Tuning a nanobody against a bacterial ABM domain protein

The target is a bacterial ABM domain-containing protein. The site of interest runs from a helical stretch through a loop and into a strand, mixing charged side chains with nonpolar surface.

Target sequence: MIVTVVDIYVKSEKIDEFIEATTLNHKSSVMEEGNLRFDFLQDRSKPNHFLLYEAYESEDAAAAHKKTDHYLKWKSTVESWMERPRIGTQTNVIEPSDIASWKR

The binder is a 123-residue nanobody, which starts as: QWQLVESGGGLVQAGGSLRLSCTASGFAVSTGFVGWYRQTAGNEREWVAFISANGFTWYADSVKGRFTISRDNAKNTVYLQMNSLKPEDTAVYYCAAYDDDDWIIGESALAYWGQGTPVTVSS

Co-folded model of the target and the binder:
């Protein structure tokens, strides 16, 4: 199981567009084989700051996400709206330690 | 086998310009993110500018309008043109490359780093 926290800052004038585009990407991403989570979160104190909480059953499933049409469309749509490159932090899961607790 | 070599640093007066170069060997600068960080003594490295594989560029607020990042794929080199330099731009400048066009992993061991090139801006 691989869990990645993606840190995103968008240009202030693109916040609404980013939410719309990323909502579509979320809806498709949660349907992917091996997806466990694809949470889309906004920083309450910095409206242009977002987090994606991404969990996949395996590294292969996470890699397959980046080859999907919905991801590639999202990336090409939103890349110019970001204030800086997004930052991915890959994590080790301490809890919940049981993969059954992650399954929907 | 993968190396990044920075050059072009030096001493310059405030208001002056420098062009830093970052030449890669063992991988192509066009396959992922390449960028510049800088570091002052006792502080963490801070990002300065990035260029993506697709050629999109990003700049830290402190350098916007003064610095320009560019890429020459034929020379496998990324440049940082630094104009209107200020004493607060004094730092060691590091080139970093990521073999990933989706995100960067901060200052992690997964990035390729150069040795750094010192830049001193005198008042």
């Amino acid at each position: 199981m691989i869990v990645t926290v993606v840190d995103i800052y968008v240009k202030s004038e693109k916040i609404d567009e980013f939410i719309e585009a990323t909502t579509l990407n979320h809806k498709s991403s949660v349907m992917e084989e091996g997806n466990l989570r694809f949470d889309f979160l906004q920083d309450r104190s910095k409206p242009n700051h977002f987090l994606l909480y991404e969990a996949y059953e395996s590294e292969d499933a996470a890699a397959a996400h980046k080859k999907t049409d919905h991801y590639l469309k999202w990336k090409s749509t939103v890349e110019s709206w970001m204030e800086r490159p997004r930052i991915g932090t890959q994590t080790n899961v301490i809890e919940p330690s049981d993969i059954a607790s992650w399954k929907r | 086998q993968w190396q990044l070599v920075e050059s072009g640093g030096g001493l310059v007066q405030a208001g002056g310009s420098l062009r830093l170069s970052c030449t890669a060997s063992g991988f192509a600068v066009s396959t992922g993110f390449v960028g510049w960080y800088r570091q002052t003594a006792g502080n963490e490295r801070e990002w300065v500018a990035f260029i993506s594989a697709n050629g999109f560029t990003w700049y830290a607020d402190s350098v916007k309008g003064r610095f320009t990042i560019s890429r020459d794929n034929a020379k496998n080199t990324v440049y940082l043109q630094m104009n209107s330099l200020k004493p607060e731009d004094t730092a060691v400048y590091y080139c970093a490359a990521y073999d990933d066009d989706d995100w960067i992993i901060g200052e992690s061991a997964l990035a390729y780093w150069g040795q750094g090139t010192p830049v001193t801006v005198s008042s």

Every structure and binding effect described here is computed, not measured. Residues are numbered sequentially along each chain, not by an antibody scheme. Each round makes changes to the parent sequence, the best design so far, and is judged against it.

Round 1. Is there any binding benefit from F56H with W58S?

Prediction: None, they are a large liability. In the binder's CDR2 loop, Phe56 rests against target Glu79 and Ser80, while Trp58 covers target Glu79 and Glu83 through Pro85 and hydrogen-bonds to the Met82 backbone. The variant has no reliable bound structure, plausibly because smaller, polar side chains give up too much packing.

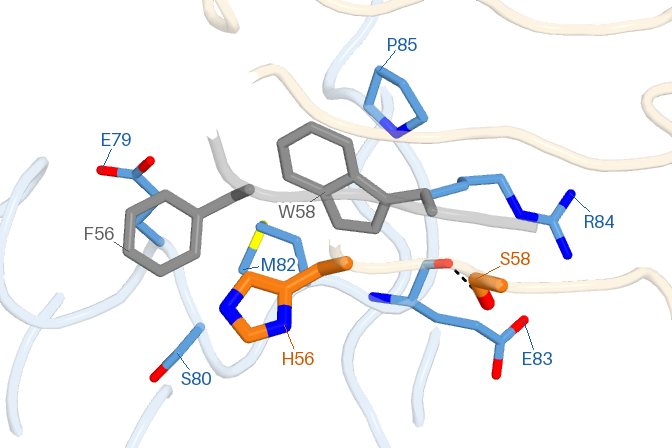
W58S and F56H beside target Glu79, Ser80 and Met82 through Pro85, with old side chains gray, new ones orange and target residues blue. Throughout, dashed lines are the polar contacts of just the one model drawn; the text counts only contacts that most of the models share.

Round 2. Is the F50E, D102K variant worth synthesizing for tighter binding?

Prediction: No, it probably binds far worse. Binder Phe50 in CDR2 touches target Pro85, and Asp102 in CDR3 forms salt bridges with target Lys66 and Lys75. The variant cannot be placed with confidence. A charge against proline and a lysine among lysines could each be responsible.

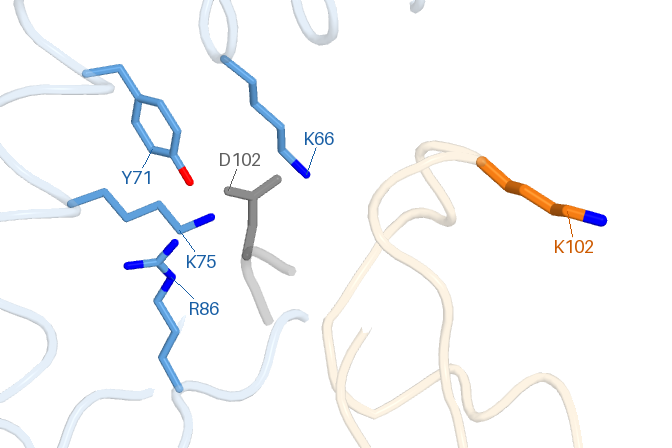
D102K laid onto the parent's pose, near target Lys66, Tyr71, Lys75 and Arg86.

Round 3. Is the S52T, D101E variant going to bind worse?

Prediction: No, about equally. Binder Ser52 in CDR2 only grazes target Glu79, and threonine makes no lasting contact. In CDR3, Glu101 keeps the backbone hydrogen bond to target Lys75 but drops the salt bridge. The pose shifts, trading some packing contacts for others, and the parent sequence stays.

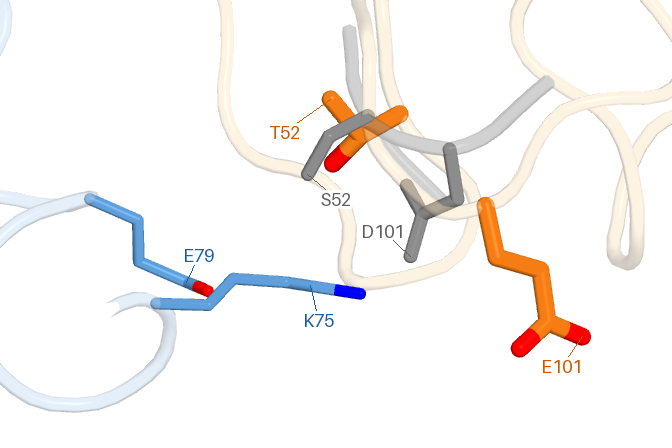
D101E and S52T with target Lys75 and Glu79.

Round 4. Are F33Y and F56K bad news for binding?

Prediction: Neither good nor bad. Tyrosine at CDR1 position 33 sits on target Pro85 as phenylalanine does. Binder Lys56 largely lets go of target Glu79 and Ser80, suggesting that the ring it replaces is dispensable here.

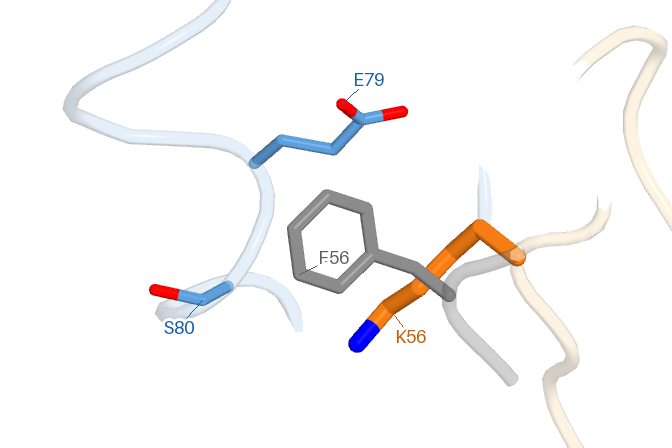
F56K with target Glu79 and Ser80.

Round 5. Does binding gain anything from N54K with D101E?

Prediction: No benefit, no harm. CDR2 position 54 only brushes target Glu79 with either side chain. Binder Glu101 again loses the salt bridge to target Lys75 while holding the backbone hydrogen bond, so that bridge seems to count for little.

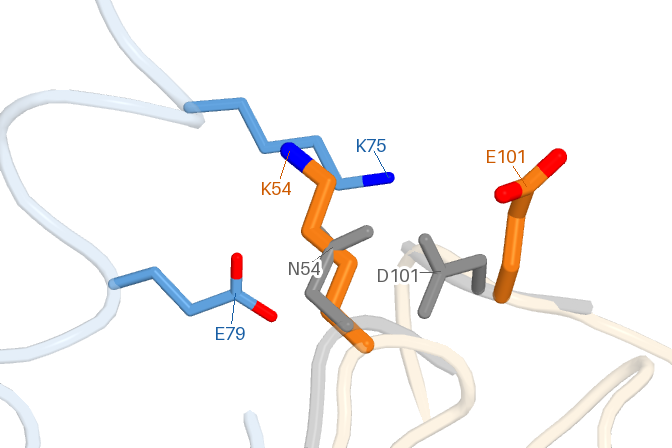
D101E and N54K with target Lys75 and Glu79.

Round 6. Is W58D with W103H worth making for a tighter grip?

Prediction: No, it is likely to bind much worse. Binder Trp103 in CDR3 lies across target Thr4, Val6, Lys66, Arg86 and Gly88, while Trp58 covers the target loop. Without them, no convincing complex emerges. Lost surface is a likely cause, and binder Asp58 may also repel target Glu79 and Glu83.

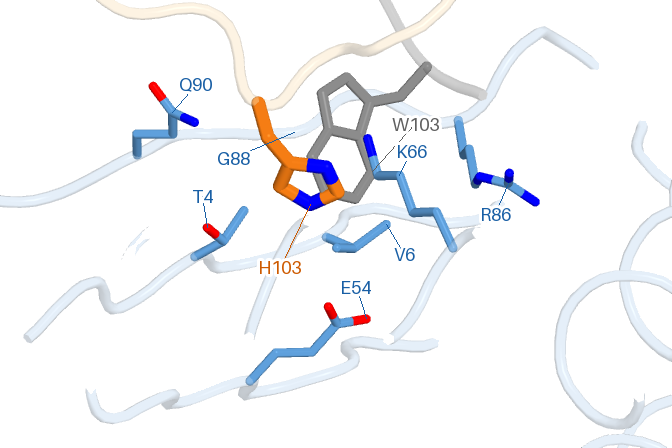
W103H laid onto the parent's pose, among target residues including Thr4, Val6, Lys66, Arg86 and Gly88.

Round 7. Will W58V with D102W weaken binding?

Prediction: No, it stays about level. Binder Val58 retains nonpolar contact with target Arg84 and Pro85, and framework Trp47 gains contact with that proline. Binder Trp102 gives up the aspartate's salt bridges and hydrogen bonds and scarcely reaches target Lys66. The contacts do not explain why this costs so little. The starting design remains the parent sequence.

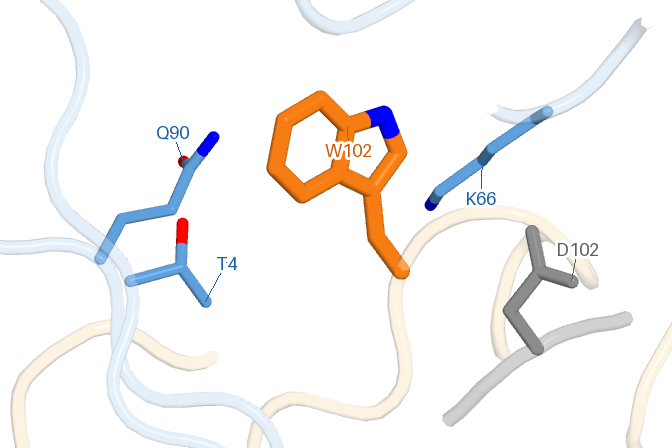
D102W with the parent laid onto the new pose, near target Thr4, Lys66 and Gln90.

Round 8. Do S52N and I104D spell bad news for the binder?

Prediction: No, they are good news. Binder Asn52 hydrogen-bonds to target Glu79, which serine hardly reaches. In CDR3, Ile104 lies against target Pro85 and Ile87 and pairs with the backbone of Arg86 and Gly88. Aspartate instead forms salt bridges with target Lys66 and Arg86.

The pose shifts, and framework Lys64 pairs with target Glu83. Better polar matching may explain the gain, though neither change can be credited alone. Both enter the parent sequence.

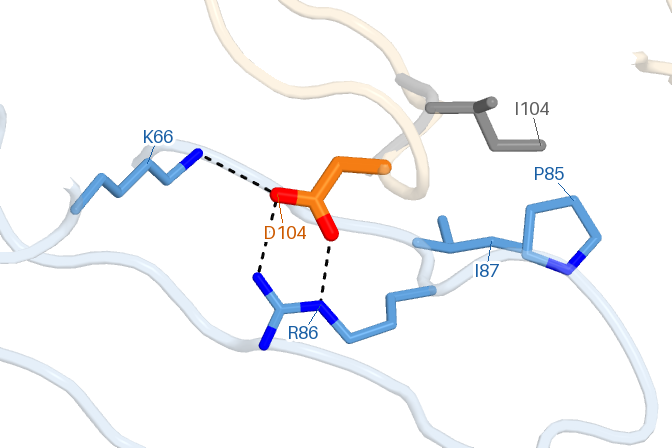
I104D with target Lys66, Pro85, Arg86 and Ile87.

Round 9. Any binding benefit from I105T with E107N?

Prediction: None, this is a major setback. In the shifted CDR3, it is Ile105 that covers target Pro85 and Ile87 and pairs with the Arg86 and Gly88 backbone. The smaller, polar threonine loses that hold, which apparently outweighs a new hydrogen bond from binder Asn107 to target Gln90.

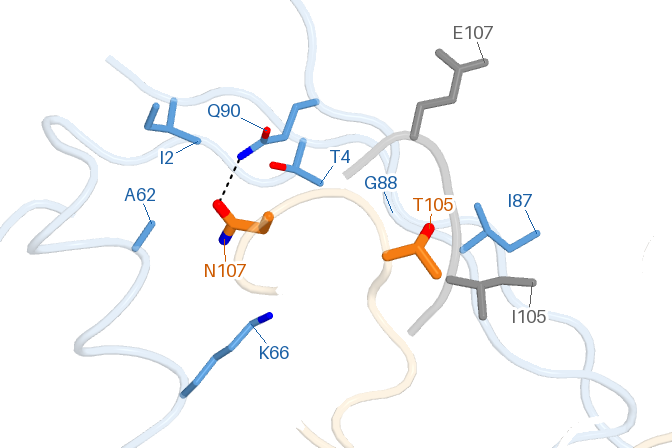
I105T and E107N among target residues including Ile87, Gly88 and Gln90.

Round 10. Is the T57I, W58F variant worth synthesizing?

Prediction: Yes, it likely binds more tightly. Binder Phe58 cannot donate tryptophan's hydrogen bond to target Met82, but its ring still spans Met82 through Pro85. Its CDR2 neighbor at 57 has no stable target contact before or after. Meanwhile, binder Asp101 and Asp102 swap partners among target Lys66, Tyr71 and Lys75. The source of the gain is unclear, and both changes are carried forward.

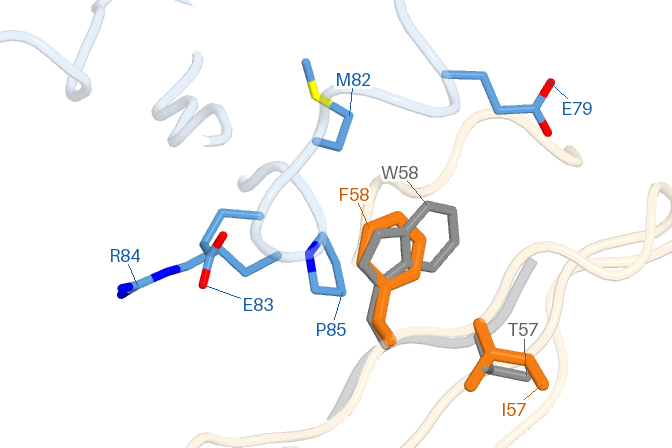
W58F and T57I with target Glu79 and Met82 through Pro85.

Round 11. Is D102E with G106K going to bind the target worse?

Prediction: Yes, far worse. Binder Asp102 now bridges to target Lys66 and Arg86 and hydrogen-bonds to Tyr71, while Gly106 in CDR3 skims target Arg86 through Gly88. The variant finds no dependable pose. Glutamate may be too long for this network, or lysine may not fit where glycine does.

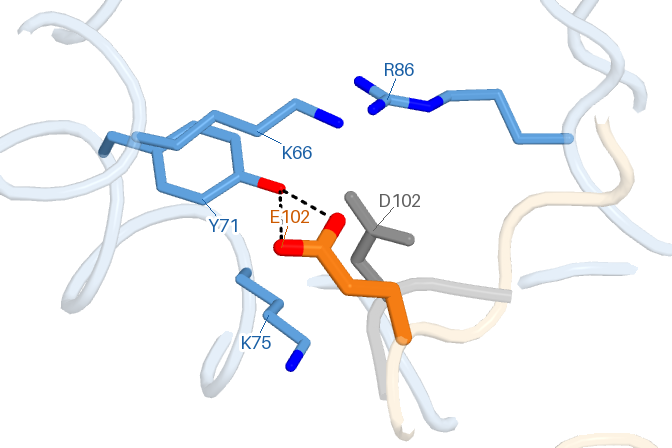
D102E with target Lys66, Tyr71, Lys75 and Arg86.

Round 12. Is F58I with S108K bad news for binding?

Prediction: Yes, very bad news. Binder Ile58 keeps target Arg84 and Pro85 but loses Met82 and Glu83, and binder Trp103 comes away from target Trp74, Lys75 and Val78. CDR3 position 108 touches target Gln90 either way. Losing the ring may matter in this pose, but valine at 58 is tolerated in round 7, so the lysine may share the blame.

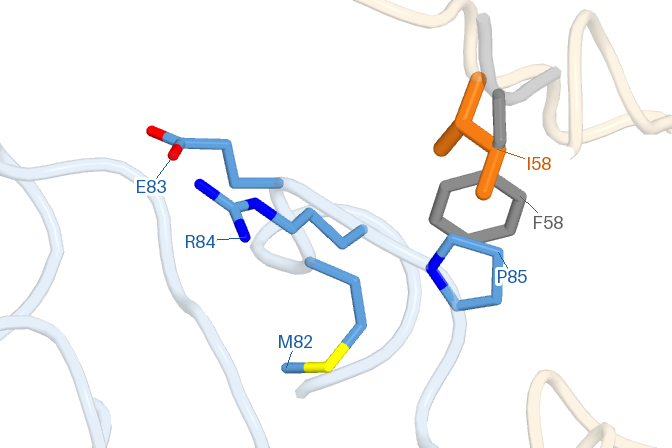
F58I with target Met82, Glu83, Arg84 and Pro85.

Round 13. Do D102T and S108Y bring any benefit?

Prediction: None, they carry a heavy cost. Binder Thr102 falls out of contact, giving up the aspartate's links to target Lys66, Tyr71, Lys75 and Arg86. Tyrosine at binder position 108 meets target Thr89 instead of Gln90. The lost charge pairing is a reasonable suspect, although round 7 shows that the starting design can manage without it.

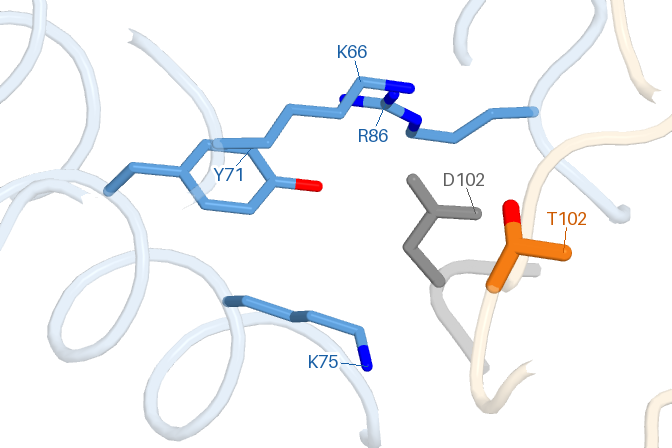
D102T with target Lys66, Tyr71, Lys75 and Arg86.

Round 14. If tighter binding is the goal, is F58W with Y98S worth making?

Prediction: Yes, probably so. Restoring binder Trp58 restores the hydrogen bond to the target Met82 backbone. Binder Asn54 also settles against target Glu79, and Asp102 regains its bridge to target Lys75. CDR3 position 98 has no persistent target contact with either residue.

Since swaps in both directions at 58 accompany gains, the partner changes at 57 and 98 may be helping indirectly. F58W and Y98S both join the parent sequence.

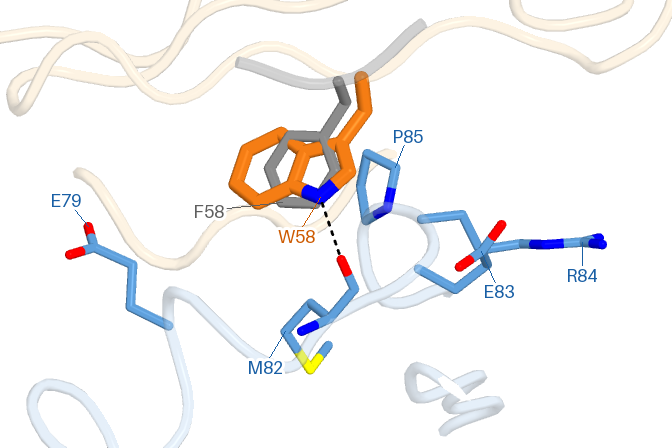
F58W with target Glu79 and Met82 through Pro85.

Round 15. Will the W103S, I105L variant bind less well?

Prediction: Yes, it binds worse. Binder Trp103 now nestles against target Lys75, Val78, Glu79 and Met82. Serine keeps only the backbone hydrogen bond with target Arg86. Binder Leu105 reproduces isoleucine's contacts, which makes the missing tryptophan surface the likelier cause.

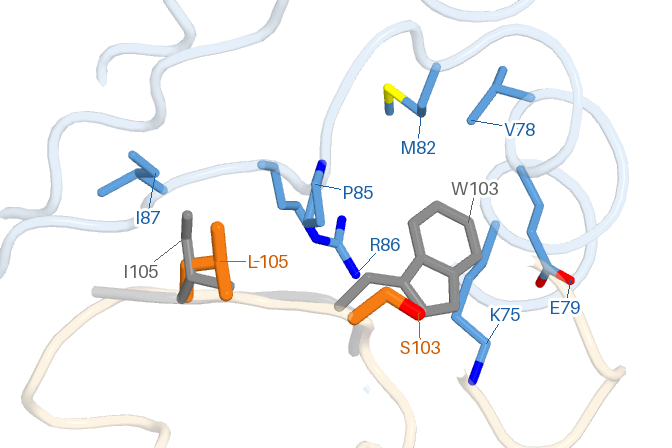
W103S and I105L with target Lys75, Val78, Glu79, Met82 and Pro85 through Ile87.

Round 16. Might F33Y with D101L be bad news?

Prediction: Yes, by a wide margin. Binder Tyr33 leaves target Pro85 to hydrogen-bond with Glu79. Leucine at binder position 101 removes a negative charge near that glutamate, but its backbone bond moves from target Lys75 to Tyr71. Binder Asp102 also loses its bridge to target Lys75 and its backbone bond to Arg86. F33Y is tolerated in round 4, which casts suspicion on the leucine, although the parent sequence differs.

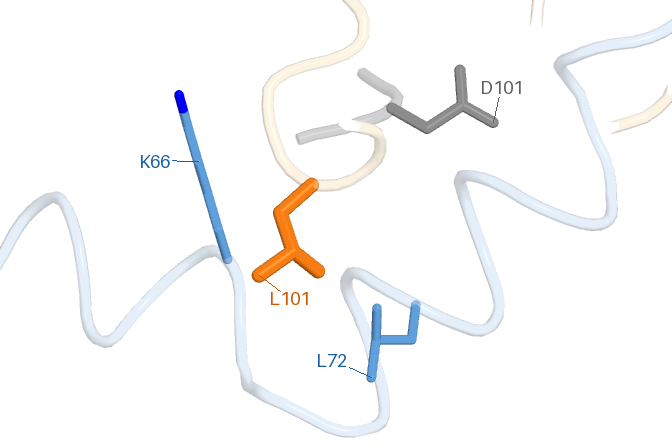
D101L with the parent laid onto the new pose, near target Lys66 and Leu72.

Round 17. Does the F50I, W103D variant merit synthesis?

Prediction: No, it probably binds worse. Binder Ile50 makes firmer contact with target Pro85. Binder Asp103 gains a salt bridge to target Lys75, but sits near the like-charged Glu79 and loses tryptophan's packing and backbone bond. Charge pairing seems a poor substitute for a broad ring here.

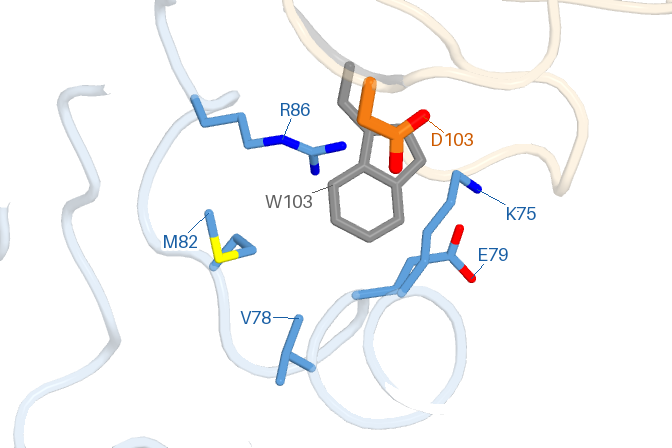
W103D with target Lys75, Val78, Glu79, Met82 and Arg86.

The best design overall comes from round 14 and differs from the start by S52N, T57I, Y98S and I104D. It is predicted to bind far better than the starting nanobody, with a confidently modelled interface.

Final sequence: QWQLVESGGGLVQAGGSLRLSCTASGFAVSTGFVGWYRQTAGNEREWVAFINANGFIWYADSVKGRFTISRDNAKNTVYLQMNSLKPEDTAVYYCAASDDDDWDIGESALAYWGQGTPVTVSS

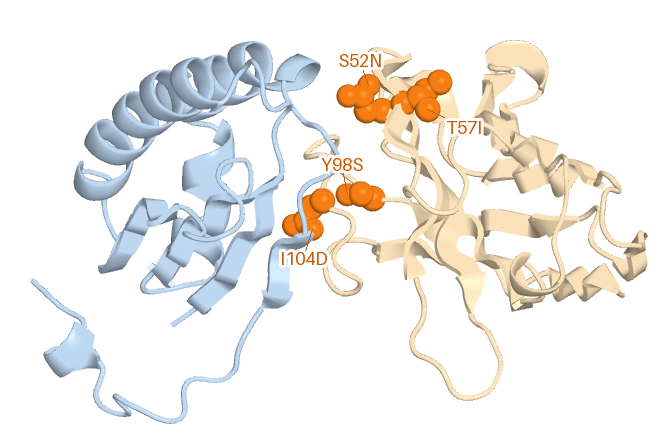
The final complex, with the target pale blue, the binder pale orange and side chains that differ from the start as orange spheres.

What does this target want from a binder? The predictions favor nonpolar cover for its loop and the adjoining helix and strand. That means tryptophan or phenylalanine at binder position 58 over target Met82 through Pro85, with binder Phe33 and Trp47 also on that proline. It also means binder Trp103 against the helix, and a hydrophobic residue such as Ile105 on target Pro85 and Ile87, both pairing with the backbone of target Arg86.

Around this core, the predictions favor an acidic CDR3. Binder Asp102 engages target Lys66, Tyr71 and Lys75, and position 101 accepts either acid in the starting design. Binder Asp104 and Asn52 are favored as a pair, ending up hydrogen-bonded to target Gly88 and Glu79 respectively, while framework Lys64 meets target Glu83.

The predictions disfavor small polar residues at binder positions 58 and 105, replacing Trp103 with smaller polar side chains, and disturbing Asp101 or Asp102 once the pose has shifted. Bulky residues at 106 and 108 also appear only in poor variants. Because every round pairs its changes, each of these preferences remains an inference.